The target is an HxlR family transcriptional regulator from Streptomyces, possibly just one domain of it. Its binding site is a largely helical surface where leucines and aromatic side chains lie beside charged residues.

Target sequence: MGCTRVLDMNTCGVTAAITVIDGKWKTSLLWLLEAGPQRPGELRRQLPGLSEKVLTEALRAMEADGLVHREVHDVLPLKTVYSLTAFGRELSELLAPLSDWGHRHMEKQAAS

Starting minibinder, 63 residues: STELERALRNEGVSPKEFEKWLRRAQRLIEKAVREGFSPRAVQWSANMILMKLMKFLKWVFSQ

Here is the predicted structure of the unmutated complex.
Amino acid sequence: MGCTRVLDMNTCGVTAAITVIDGKWKTSLLWLLEAGPQRPGELRRQLPGLSEKVLTEALRAMEADGLVHREVHDVLPLKTVYSLTAFGRELSELLAPLSDWGHRHMEKQAAS
Amino acid sequence: STELERALRNEGVSPKEFEKWLRRAQRLIEKAVREGFSPRAVQWSANMILMKLMKFLKWVFSQ
């Protein structure tokens, strides 16, 4: 039905669906960059089906939104490396438990 | 609230830890607003959190 009045009305289901459409690769990139700084080629090889154009667009959008930091090393050949900002890392760490929570880790811990 | 807590426990999720997660999520968004992140960045982050939460809750209640 409509959005709930609780918490924040900007977070209703319609808004969440829009986020899924816009952020398909951004979530995966956020997770990959949690492991440390990476070059675009390294990221692309870990995400089958991701074109160079879409990767570049996603990374630049994430940079504009303050989620990642882009560093260009002046040593030839030029080398671009992406890493999580502090905010990007906090968001990544917040989201990780929901993906793994409950039936994989907590159930195993409880079974001991 | 009570029904949610029961559903969470049934799936092996501590209701206390889930409540802490909710508070962390809200505080992260509030922090982003205070630190001057763009409305787009704040909205995107909030929507991604909500999407993940809704997916998680659907899983919890579908068991």

All structures and binding changes described here are computational predictions, not experimental observations.

At the start, the binder's second helix lays Trp21, Arg24, Ala25 and Leu28 around target Leu94, while its Lys31 forms a salt bridge with target Glu90. Its third helix reaches target Leu67, Phe87, Leu91 and Leu95, among others. Each variant makes swaps in the working design, the best binder so far.

What happens when Ser14Trp/Leu50Phe adds aromatic rings to a loop and the third helix?

Result: The pair is predicted to diminish binding. Binder Ser14 has no stable partner beforehand, and Leu50 rests on target Cys12. The variant cannot be placed reliably on the target, so neither swap can be singled out, and both are dropped.

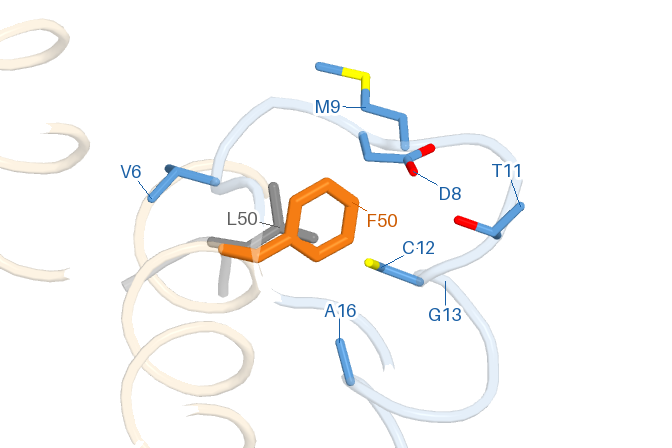
Leu50Phe is shown with the old side chain in gray, the new one in orange, and target residues including Met9, Cys12 and Ala16 in blue. Here and below, any dashes link polar atoms that lie close in one sampled model; the description keeps to bonds found in a majority of the models.

How does Arg24Tyr fare in the second helix?

Result: The modelled interaction gets much weaker. Binder Arg24 lies against target Leu94, whereas the tyrosine variant has no dependable bound arrangement. A flexible, positive side chain may suit the nearby target Glu90 and Glu93 better than a rigid ring does. Arginine stays.

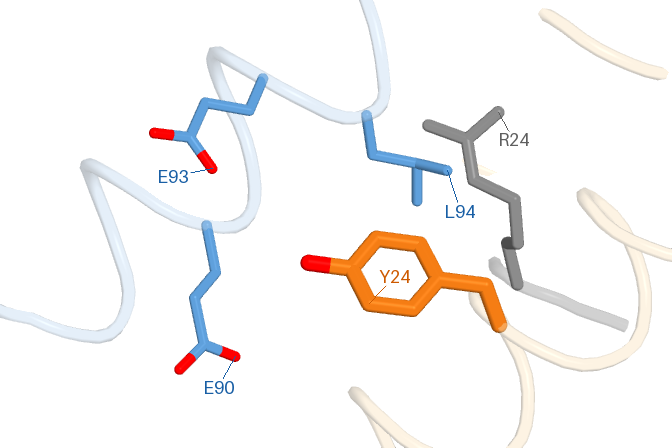
Arg24Tyr appears beside target Glu90, Glu93 and Leu94.

Does shortening an acid in the same helix, Glu17Asp, make a difference?

Result: Predicted binding is about the same. Binder Glu17 only grazes target Trp101, and aspartate keeps the charge while giving up that apparently dispensable touch. The working design is unchanged.

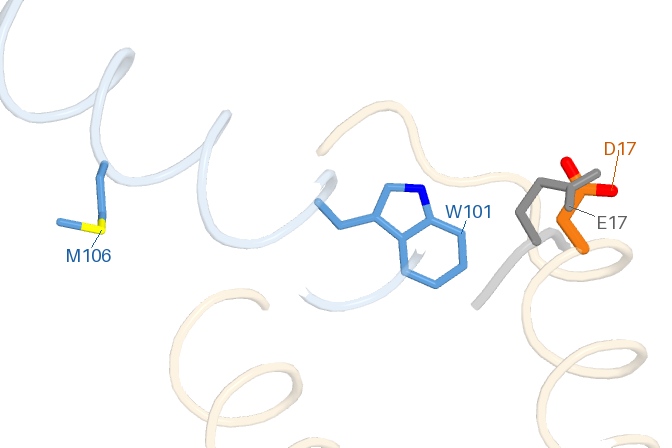
Glu17Asp is drawn with target Trp101 and Met106.

What about Trp59Tyr, one aromatic for another near the end of the third helix?

Result: The variant is roughly level by the score. Binder Trp59 has no lasting contact at this stage, while tyrosine leans on target His105 and hydrogen bonds to it. That bond brings no clear advantage, and the swap is not kept.

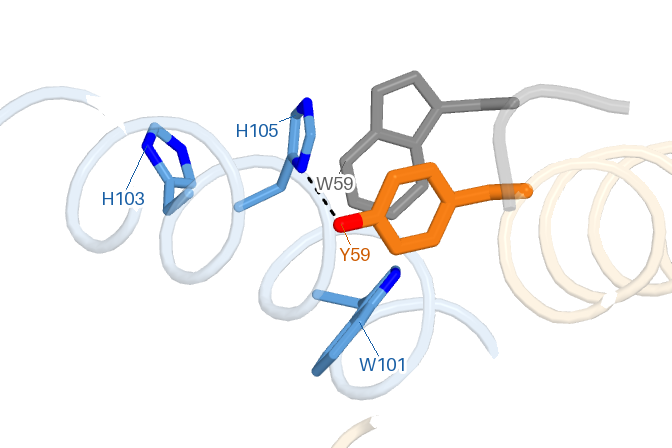
Trp59Tyr is shown with target Trp101, His103 and His105.

What does Glu11Gln do by removing a charge from the first helix?

Result: The modelled interaction holds steady. Neither the acid nor the amide engages the target consistently, which may explain the indifference. Glutamate remains.

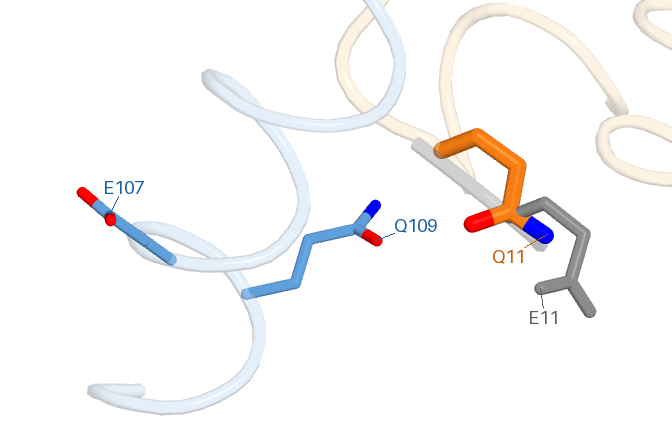
Glu11Gln appears with target Glu107 and Gln109.

How does the third helix respond to Arg40Tyr?

Result: This variant is inferior by the score and is set aside. Binder Arg40 just brushes target Asp65, and with tyrosine the binder's placement becomes uncertain. So faint a contact does not explain the loss, though the ring may be hard to accommodate.

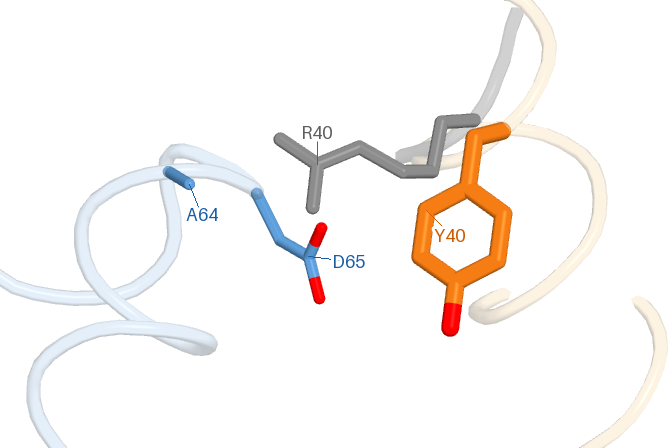
Arg40Tyr is drawn beside target Ala64 and Asp65.

What follows from Gln43Met, a nonpolar replacement one turn farther along?

Result: Predicted binding hardly moves. Binder Gln43 skims target Thr15, and methionine finds no regular partner. Elsewhere, binder Met54 picks up target Met9 without evident benefit, and the swap is left behind.

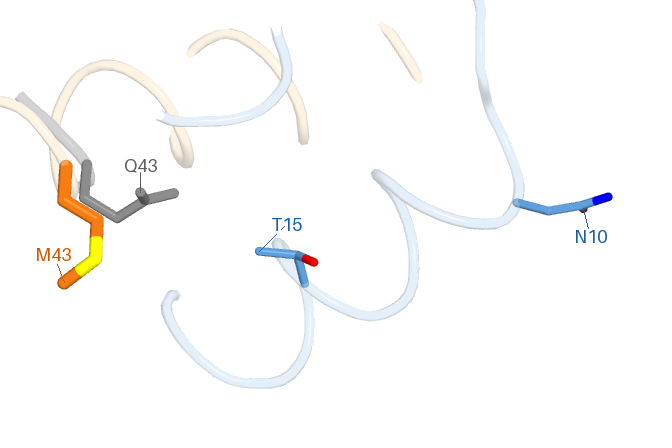
Gln43Met is shown with target Asn10 and Thr15.

What does Ser45Ile do in the same helix?

Result: The swap is predicted to boost binding, and it enters the working design. Binder Ser45 touches target Phe87, while isoleucine also reaches target Leu67. Binder Leu50 gains contact with target Met9 as well. A branched hydrocarbon probably suits this oily patch better than a small hydroxyl group, which is costly to bury without a hydrogen bond partner.

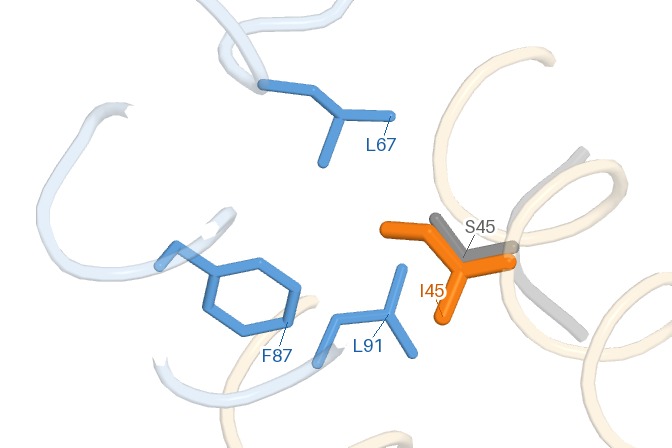
Ser45Ile appears among target Leu67, Phe87 and Leu91.

What if Glu11Lys/Lys52Ala reverses a charge in the first helix and trims a side chain in the third?

Result: The modelled interaction gets stronger, and both swaps carry forward. In the working design, binder Glu11 scarcely meets target His105, whereas lysine settles against it. Binder Lys52 lies on target Leu95 and hydrogen bonds to target Ser99, whereas alanine only grazes target Leu95 and Leu98.

The binder also shifts: its Lys31 gains target Phe87, its Met54 gains target Val6, and its Leu50 leaves target Met9. Removing a long, charged side chain from beside leucines may let it seat better, but neither swap is tested alone.

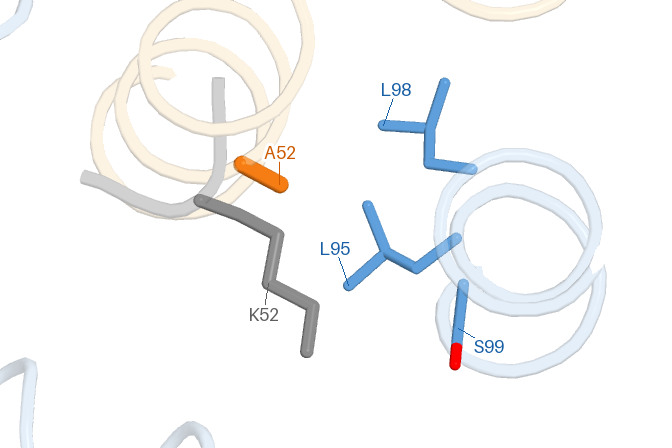
Lys52Ala is drawn with target Leu95, Leu98 and Ser99.

What comes of Trp44Gln, which exchanges a large ring in the third helix for an amide?

Result: The variant is superior by the score and becomes the working design. Binder Trp44 lies against target Gly23 and Lys26, but glutamine meets target Asp65 instead. Binder Met51 now reaches target Gly23, while binder Met54 loses target Val6. The smaller, polar side chain plausibly suits this charged edge and leaves room for Met51.

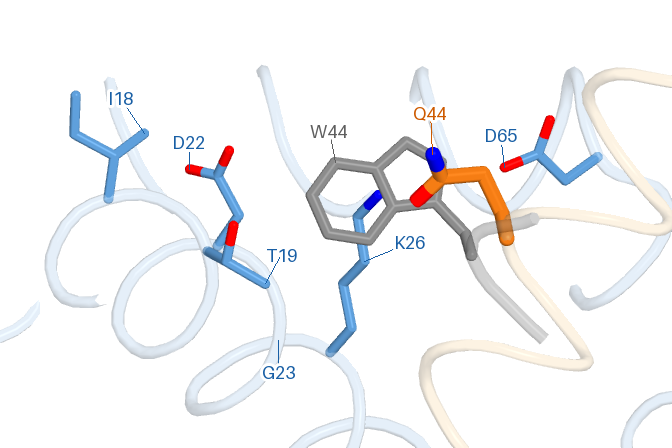
Trp44Gln is shown with target residues including Gly23, Lys26 and Asp65.

Does Arg6Lys/Ser14Asp, in the first helix and the following loop, alter the picture?

Result: Predicted binding stays much as it was. Neither position holds on to the target before or after, so the added negative charge appears to matter little. Neither swap is retained.

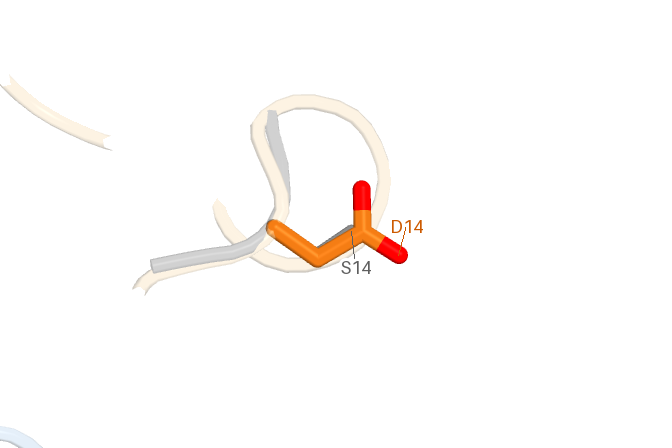
Ser14Asp is shown with no target residue near enough to draw.

How does Ala32Ile/Trp59Val fare, adding bulk to the second helix and taking it from the third?

Result: The modelled interaction gets weaker, and the pair is dropped. Isoleucine touches target Phe87 just as alanine does, but valine loses the contact that binder Trp59 now makes with target Gly102. Binder Lys31 also stops nestling against target Phe87 and Glu90, and binder Phe37 leaves target Gly66. Crowding at position 32, lost coverage at 59, or both could be responsible.

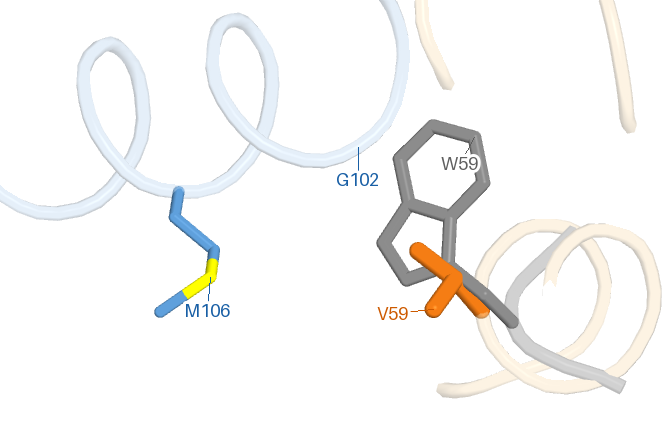
Trp59Val appears with target Gly102 and Met106.

What does a positive charge from Asn10Arg do in the first helix?

Result: The two designs are comparable by the score. Binder Asn10 has no regular partner, and arginine only skims target His105. Binder Trp21 gains contact with target Trp101, but the working design stays as it is.

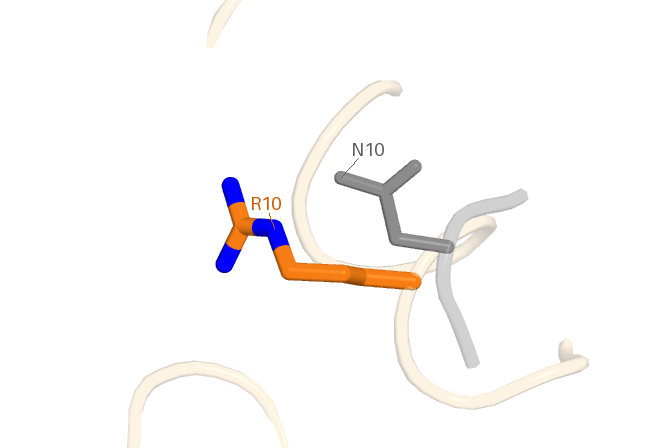
Asn10Arg is drawn without target residues, none being close enough.

What is the effect of Arg40Asn, which puts a short, neutral side chain early in the third helix?

Result: Predicted binding is essentially unchanged. Binder Arg40 has no persistent contact in this working design, and asparagine merely brushes target Asp65. The positive charge seems unnecessary, though the swap is not adopted.

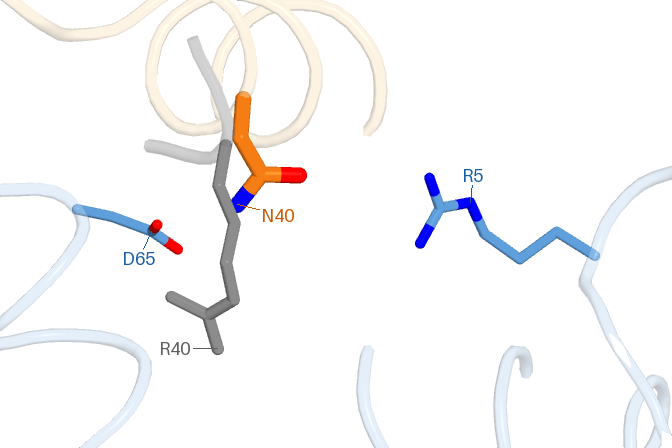
Arg40Asn is shown with target Arg5 and Asp65.

And if Arg40Gly removes that side chain altogether?

Result: The modelled interaction is again similar, and arginine stays. Neither residue keeps hold of the target. This suggests that the earlier tyrosine penalty comes from adding the ring more than from losing arginine, although the working design has changed since then.

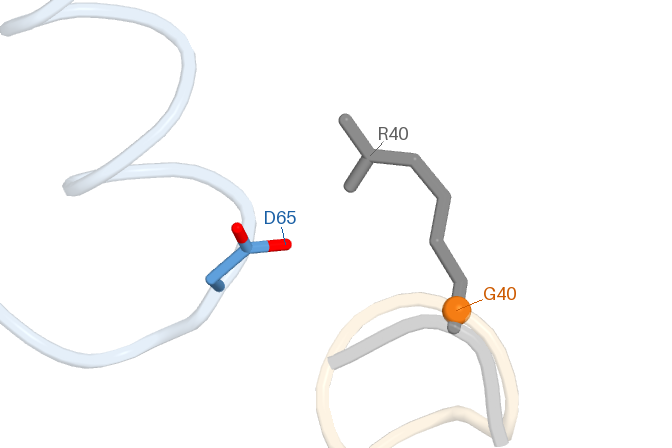
Arg40Gly appears with target Asp65.

What happens with Phe37Leu, in the loop between the second and third helices?

Result: The swap is predicted to diminish binding and is not kept. Binder Phe37 spans target Asp65, Gly66 and Phe87, while leucine retains only Phe87. Both are hydrophobic, so the ring's reach and flat shape are the likely advantage.

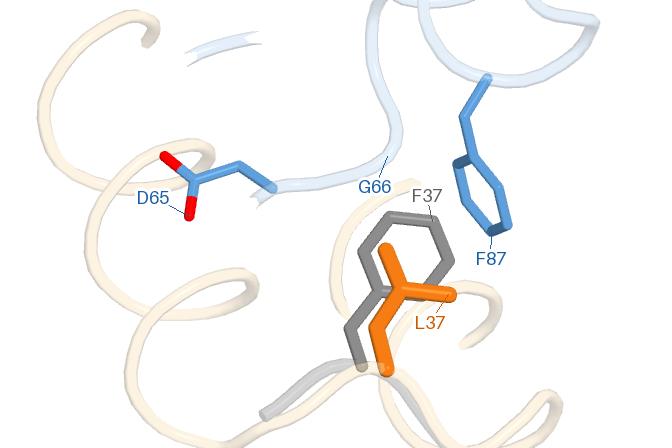
Phe37Leu is drawn beside target Asp65, Gly66 and Phe87.

How does Arg6Lys behave on its own?

Result: The variant is about even by the score. Both side chains are positive, and neither settles on the target from this spot in the first helix. Arginine is retained.

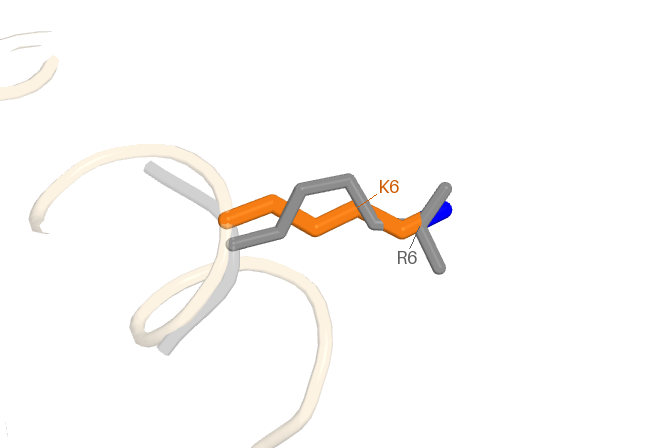
Arg6Lys is shown with no target residue within drawing distance.

What does Lys11Tyr/Arg40Asn do by replacing two positive residues?

Result: Predicted binding shows little change. Binder Lys11 now only grazes target His105, while tyrosine lies against target Trp101 and His105 and hydrogen bonds to the Trp101 backbone. Binder Asn40 lightly touches target Asp65, where arginine has no stable contact. Since Arg40Asn alone is neutral, the tyrosine's contacts seem to add little, and neither swap is kept.

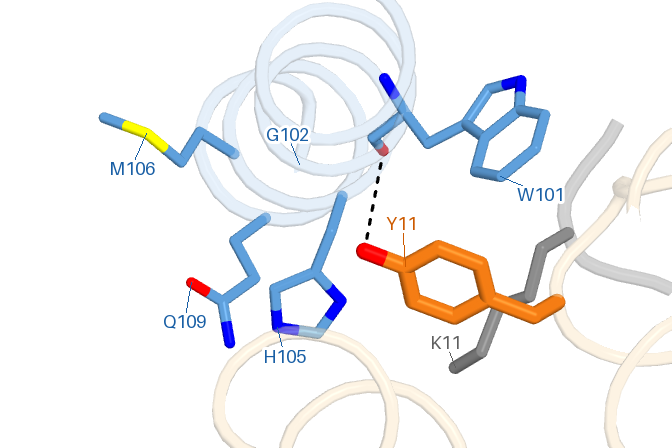
Lys11Tyr appears with target residues including Trp101, Gly102 and His105.

What if Ile45Val shortens that third-helix side chain by one carbon?

Result: The modelled interaction is about as strong as before, and isoleucine stays. Valine keeps target Phe87 but loses target Leu67, and binder Lys31 slips off target Phe87. The earlier gain over serine therefore seems to owe more to branched, nonpolar character than to reaching Leu67.

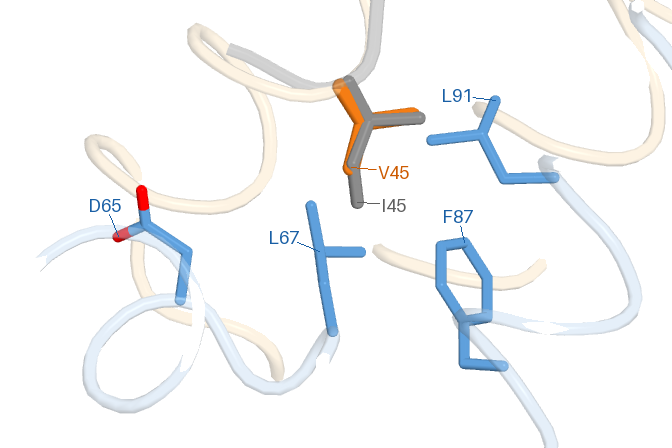
Ile45Val is shown with target Asp65, Leu67, Phe87 and Leu91.

The best design in the series carries Glu11Lys/Trp44Gln/Ser45Ile/Lys52Ala. It is far superior to the start by the score, and its interface is predicted with confidence.

Final sequence: STELERALRNKGVSPKEFEKWLRRAQRLIEKAVREGFSPRAVQQIANMILMALMKFLKWVFSQ

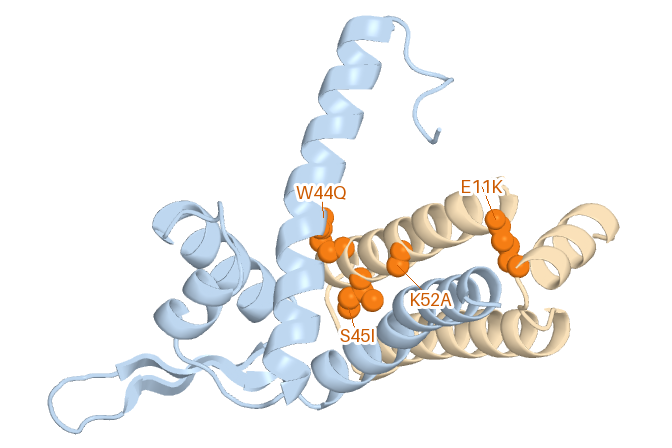
The final complex shows the target in pale blue and the binder in pale orange, with side chains that differ from the start as orange spheres.

The predictions favor a broad hydrophobic face against this target. Binder Trp21, Ala25, Leu28, Met48 and Ile49 cover the patch around target Leu91 and Leu94, while binder Val13, Phe18 and Phe56 meet target Trp101. Polar links join binder Trp21 to the target Leu94 backbone and binder Lys31 to target Glu90. These roles rest on the modelled structure, since none of those positions is swapped.

Among the binder positions varied, the predictions favor isoleucine or valine at 45 and phenylalanine at 37, both against target Phe87, along with glutamine over tryptophan at 44 and arginine at 24. They also favor alanine at 52 together with lysine at 11. They disfavor tyrosine at 40 and especially at 24, leucine at 37, and the pairs Ser14Trp/Leu50Phe and Ala32Ile/Trp59Val. Matching side-chain size and polarity to the central patch and its edge is expected to do more for binding than adding hydrogen bonds at the periphery.